Q: The target is thioredoxin from Synechocystis sp., with the sequence: SATPQVSDASFKEDVLDSELPVLVDFWAPWCGPCRMVAPVVDEISQQYEGKVKVVKLNTDENPNTASQYGIRSIPTLMIFKGGQRVDMVVGAVPKTTLASTLEKYL

The starting minibinder is: PNYSPEELQEIRELKAHADALEVQIAKLKMAKQRRKLRRLLREFRREIRKAERSPNGFQDADDALYIAKVGLRRARKEEAEAAARQ

In silico complex, binder last:
């Protein structure tokens, strides 16, 4: 995947301080549905280049951020704008669902 | 159900995670923590059995694994903090 990874240490700078809306893919390597949604996230990243910043966060490696945002199921696709969580989609969803959700915050 | 080789491999990996958790939970020093985590492990194993019967069950099994891993991490942190106060 070409989608950049973020960490507990970089989350503020990479996500909260971003001038663009940010889509964060919370995932783990052992998660089958996470692997299924990864190409959808890559397509969204290309479609919204310059309009939405798309990143991934490995919940095994970055438990503090996952805990802070109450992650109880993966994948979770969370949208941040202006330093705040504004929406999320849980599960391996179709591209159309993710795109229509993102369109609300452009 | 007629699972693909990939789906059968996912079930095997889930079972391996359950077995690894059992070993890790047994190493916890606080009996209350062991009881709590063993309950989560039983729930995870139940979800694995459901996934064996229906492909719709894989997400629930993944969720149960996620919750168990979070619980184990928290239990280890609490025990490390308690040891540091000695």
């Amino acid at each position: 995947s070409a989608t950049p990874q973020v960490s507990d240490a970089s989350f503020k700078e990479d996500v909260l301080d971003s001038e663009l809306p940010v889509l964060v893919d919370f995932w783990a390597p052992w998660c089958g549905p996470c692997r299924m949604v990864a190409p959808v996230v890559d397509e969204i990243s290309q479609q919204y280049e310059g309009k939405v910043k798309v990143v991934k966060l490995n919940t095994d490696e970055n438990p503090n951020t996952a805990s802070q945002y109450g992650i109880r199921s993966i994948p979770t696709l969370m949208i941040f704008k202006g330093g705040q969580r504004v929406d999320m989609v849980v599960g391996a969803v179709p591209k159309t669902t993710l795109a229509s959700t993102l369109e609300k915050y452009l | 159900p007629n699972y693909s080789p990939e789906e059968l491999q996912e079930i095997r990996e889930l079972k391996a995670h359950a077995d690894a958790l059992e070993v890790q939970i047994a190493k916890l020093k606080m009996a209350k923590q062991r009881r709590k985590l063993r309950r989560l492990l039983r729930e995870f194993r139940r979800e694995i059995r459901k996934a064996e019967r229906s492909p719709n069950g894989f997400q629930d099994a993944d969720d149960a694994l996620y919750i168990a891993k979070v619980g184990l991490r928290r239990a280890r942190k609490e025990e490390a903090e308690a040891a540091a106060r000695q």

A: All structures and binding outcomes here are computed predictions, not measurements.

Q: Is predicted binding diminished in the candidate with binder substitutions D63N and Y66R?

A: Yes, greatly. In the parent sequence, D63 on helix 3 hydrogen-bonds to target S73. Nearby Y66 rests against target W30, T59, I71, R72 and I74 and hydrogen-bonds to the I71 backbone. The candidate cannot be placed reliably on the target, and the two effects cannot be separated.

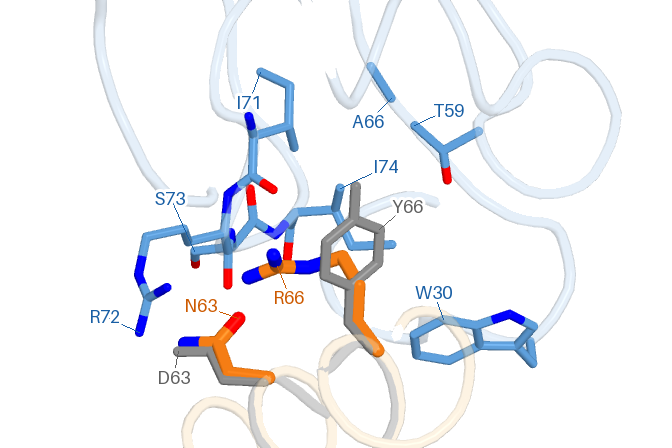
D63N and Y66R overlaid on the parent's pose, with old side chains gray, new ones orange, and target residues including W30, I71 and S73 blue. Only one of the repeated predictions is pictured each time, with dashes for its possible hydrogen bonds; the text goes by what most predictions agree on, which may be fewer bonds.

Q: Is the D63L and L65E candidate expected to bind more tightly than the parent sequence?

A: No, far less tightly, with no dependable pose. Leucine cannot make D63's hydrogen bond to target S73, and glutamate puts a charge where L65 lies against target W30. Either could contribute.

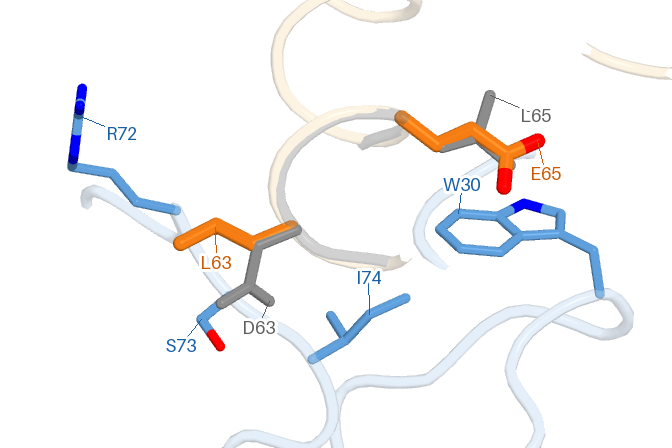
D63L and L65E overlaid on the parent's pose, near target W30 and S73.

Q: Rate D63S as a modification to binding.

A: Harmful, most likely. Serine loses the hydrogen bond and only grazes target R72 and S73, perhaps because it is too short. Binder D62, Y66 and I67 also lose their respective contacts with target W30, T59 and R72, although binder E13 gains a salt bridge to target R35.

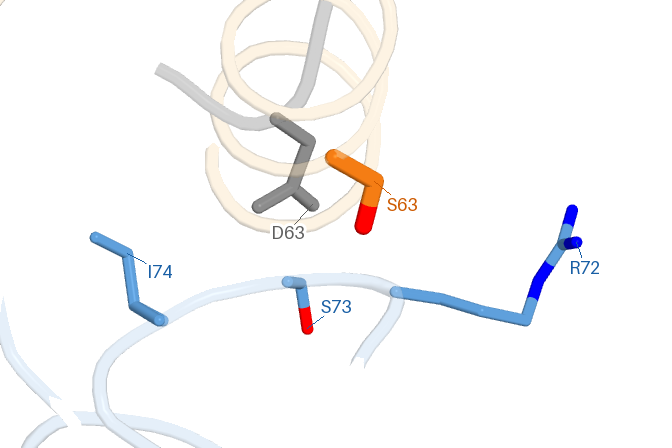
D63S beside target R72, S73 and I74.

Q: Evaluate Y66Q with I67K against the parent sequence.

A: It probably underperforms by a wide margin, and its placement is uncertain. Glutamine lacks tyrosine's broad ring, while lysine brings a positive charge to where I67 meets the positively charged target R72. Both are plausible liabilities.

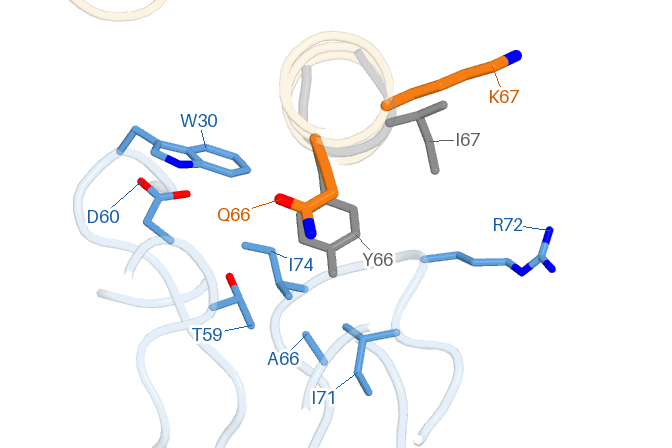
Y66Q and I67K with target W30, I71 and R72.

Q: What is the expected binding outcome of Y66M?

A: Likely much impaired. Methionine still reaches target W30 and T59 but gives up I71, R72 and I74, including the backbone hydrogen bond. Binder I67 also parts from target R72. A flexible hydrophobic chain apparently cannot replace the ring and its hydroxyl.

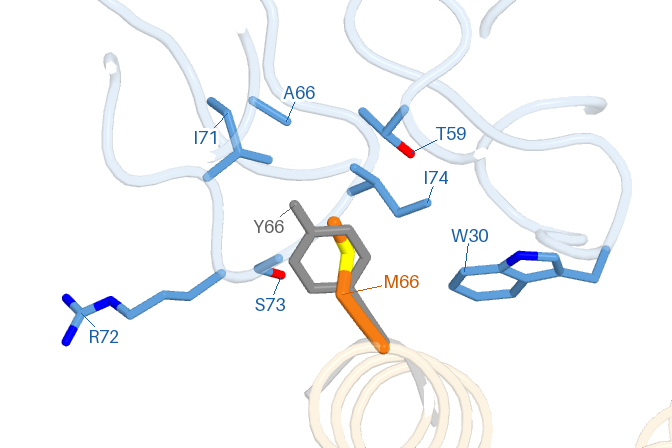
Y66M among target W30, T59, I71, R72 and I74.

Q: Does Q59H diminish modelled binding?

A: Yes, it does. Binder Q59 hydrogen-bonds to the backbone of target I74, whereas histidine only brushes S73 and I74. Its rigid ring may be unable to put a polar atom where glutamine's amide sits.

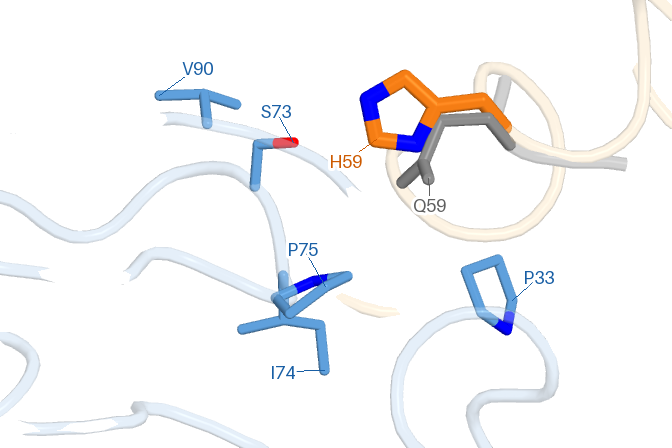
Q59H near target S73 and I74.

Q: Is R73K with R74D predicted to bind more tightly than the parent sequence?

A: No, much less tightly. Binder R73 hydrogen-bonds to the backbone of target D60 and leans on P63, while binder R74 hydrogen-bonds to target S67. No trustworthy arrangement emerges for the candidate, so contacts cannot show which substitution matters.

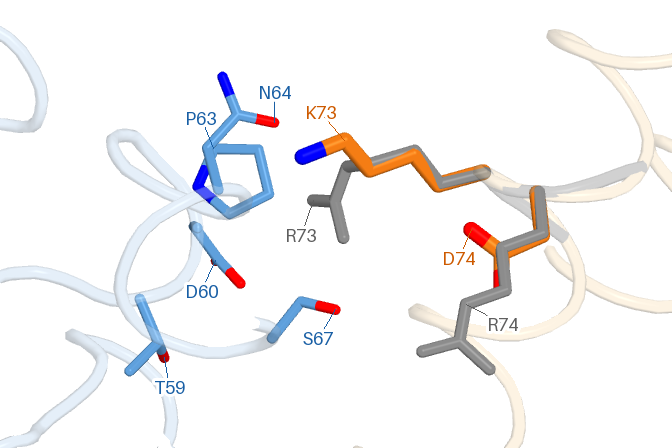
R73K and R74D overlaid on the parent's pose, near target D60, P63 and S67.

Q: How does Q59Y with Y66Q rate?

A: Very harmful, most likely. Both original side chains hydrogen-bond to the backbone of one target loop, Q59 at I74 and Y66 at I71. Replacing them together may release that loop, though the pose is too uncertain to tell.

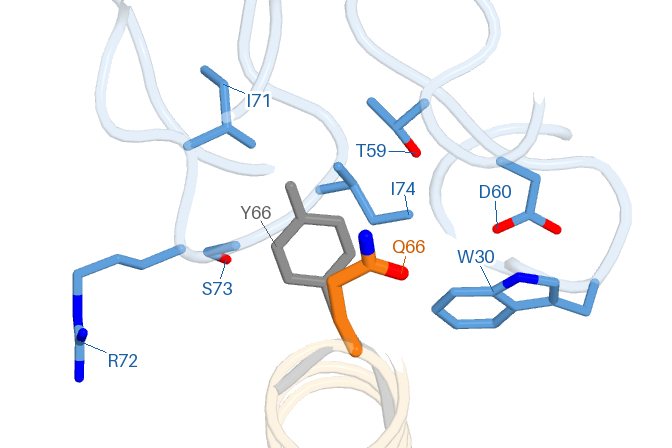
Y66Q overlaid on the parent's pose, near target W30, I71 and I74.

Q: Evaluate how E10M compares with the parent sequence.

A: It probably outperforms it, and E10M is carried forward. On binder helix 1, E10 forms a salt bridge with target R35; methionine instead nestles against G32 and M36 of the same target helix. Binder E13 takes over the bridge, and binder D62 gains contact with target C31 and P33. The benefit plausibly comes from adding nonpolar packing while R35 keeps a partner.

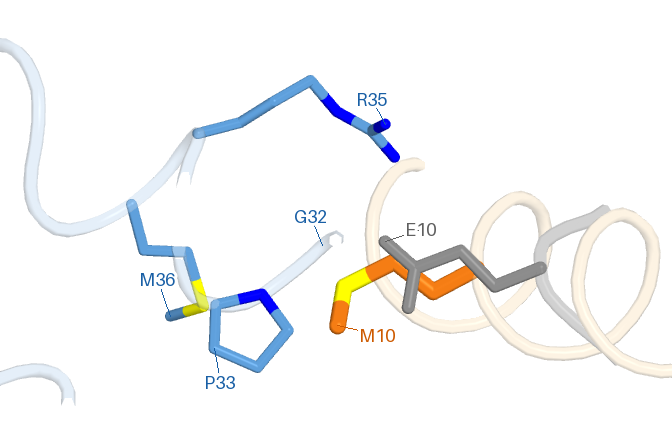
E10M beside target G32, R35 and M36.

Q: Report the expected binding outcome of adding Q33N and F58I.

A: Likely much improved, and both join the parent sequence. On helix 3, F58 hardly reaches target P33, whereas isoleucine sits against it, perhaps because its branched shape fits the proline ring better. Binder position 33, on helix 2, has no consistent target contact before or after. That points toward F58I, but neither substitution is tested alone.

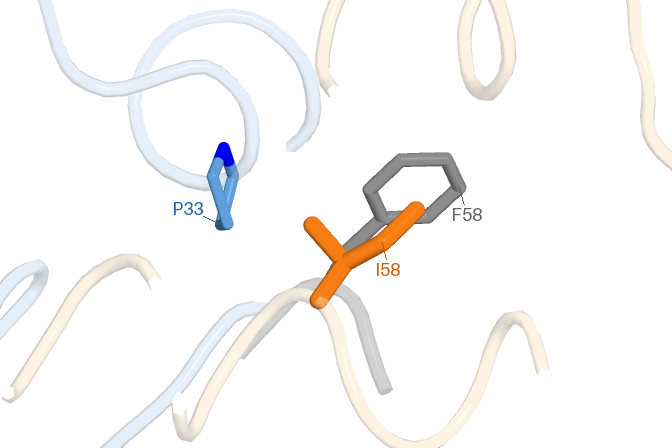
F58I beside target P33.

Q: Is computed binding diminished by L65K?

A: Yes, diminished. Lysine still lies against target W30, but binder Y66 loses target T59, while binder M10 gains target P33. The tryptophan probably prefers leucine's uncharged, branched surface at this spot.

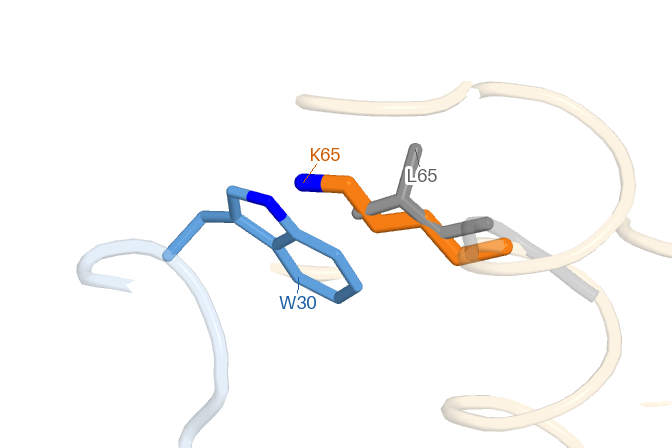
L65K beside target W30.

Q: Is D62L expected to bind more tightly than the parent sequence?

A: No, less tightly. Both side chains touch target W30, C31 and P33. Binder Q59 trades its contact with target P33 for a hydrogen bond to S73, and binder M10 picks up P33. These shifts do not clearly explain the decline.

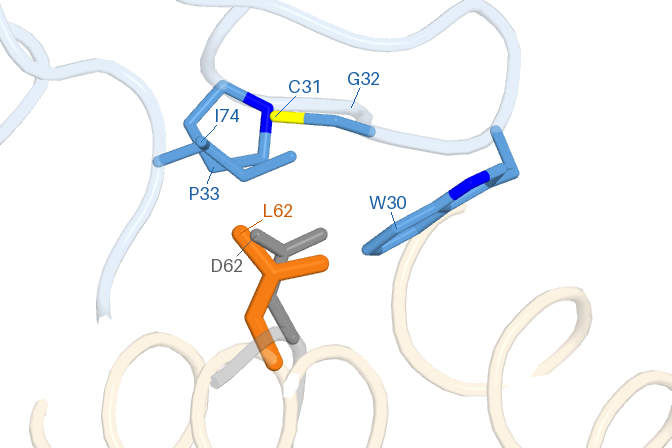
D62L with target W30, C31 and P33.

Q: Rate R73K together with R74N.

A: Neutral, most likely, so the parent sequence stays. Lysine preserves both the hydrogen bond to the target D60 backbone and the contact with P63. In this parent, R74 only skims target S67, so little seems lost when asparagine makes no lasting contact. This suggests that aspartate at 74 is the trouble in the R73K and R74D candidate, although the parents differ.

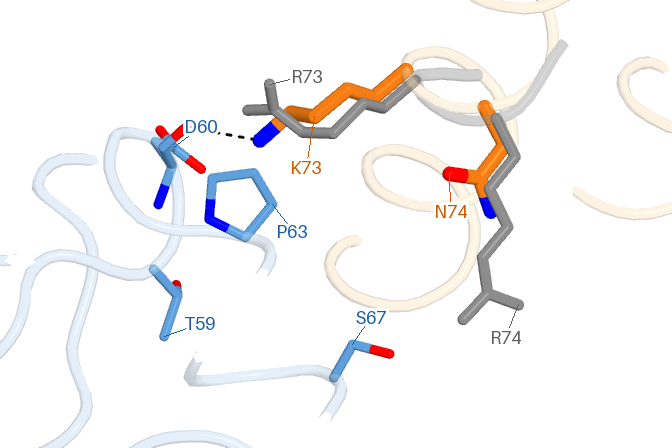
R73K and R74N near target D60, P63 and S67.

Q: Evaluate I58V with D63E against the parent sequence.

A: It probably underperforms badly. The smaller valine loses target P33, and the longer glutamate touches target S73 without hydrogen-bonding to it. Binder Q59 and I67 also lose target P33 and R72 respectively, though binder M10 gains P33. Side-chain length may matter at both positions, but their shares are unresolved.

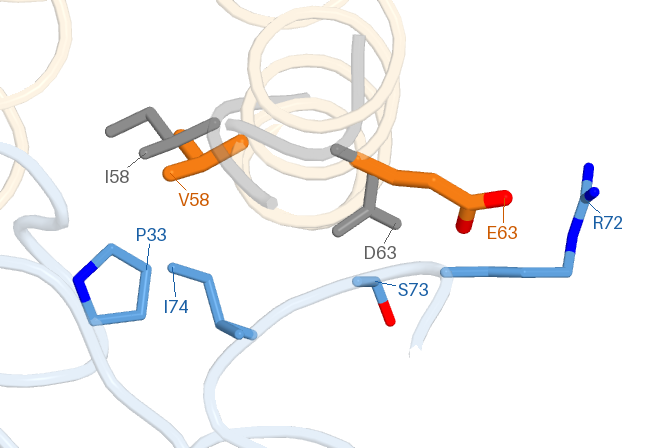
I58V and D63E with target P33, R72 and S73.

Q: What binding outcome is expected for Y66I?

A: Likely severely impaired. Isoleucine keeps target W30 and I74 but loses T59, I71, R72 and the backbone hydrogen bond. Binder Q59, D62 and I67 also let go of target P33, C31 and R72 respectively. As with methionine, hydrophobicity alone seems insufficient.

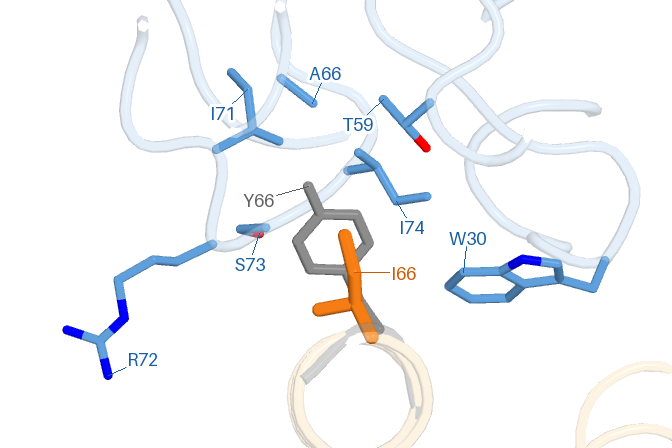
Y66I among target W30, T59, I71, R72 and I74.

Q: Is predicted binding diminished in the Q59V candidate?

A: Yes, it is. Glutamine touches target P33 and hydrogen-bonds to the I74 backbone; short, nonpolar valine maintains neither. Together with Q59H, this suggests a need for both reach and a well-placed polar group.

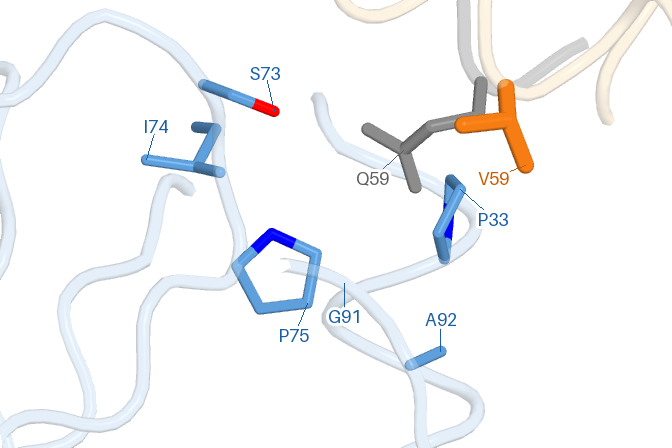
Q59V near target P33 and I74.

Q: Which candidate is best overall?

A: The one carrying E10M, Q33N and F58I, which has a confidently modelled interface and is predicted to bind far better than the start. Its sequence is: PNYSPEELQMIRELKAHADALEVQIAKLKMAKNRRKLRRLLREFRREIRKAERSPNGIQDADDALYIAKVGLRRARKEEAEAAARQ

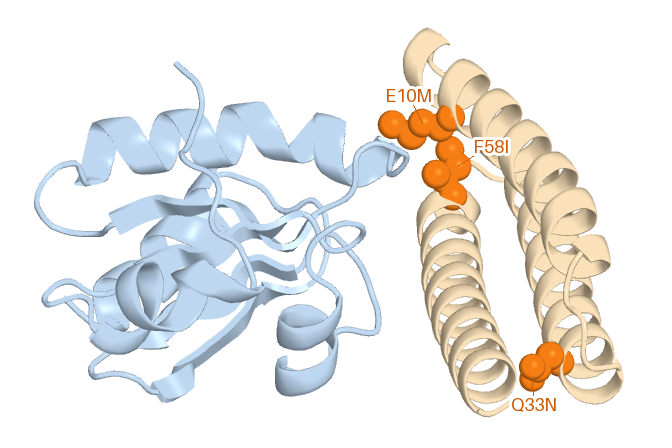
The whole final complex, with the target pale blue, the binder pale orange, and E10M, Q33N and F58I as orange spheres.

Q: What does this target want from a binder?

A: The predictions favor a helix that covers target W30 and hydrogen-bonds to the loop from I71 to I74. On the binder, that means tyrosine at 66 for broad packing and a backbone hydrogen bond, glutamine at 59 for the target I74 backbone, and aspartate at 63 for target S73. Binder H17, D62, L65 and K69 also surround target W30, while binder I67 meets target R72.

At the target helix bearing G32, P33 and M36, they favor nonpolar side chains: methionine at binder position 10 and probably isoleucine at 58, with binder E13 pairing with target R35. Binder positions 73 and 74 look more permissive, accepting lysine and asparagine together.

They disfavor methionine or isoleucine at 66, histidine or valine at 59, serine at 63, leucine at 62 and lysine at 65. Aspartate at 74, lysine at 67, glutamate at 65 and valine at 58 are also suspect, though each appears only alongside another substitution.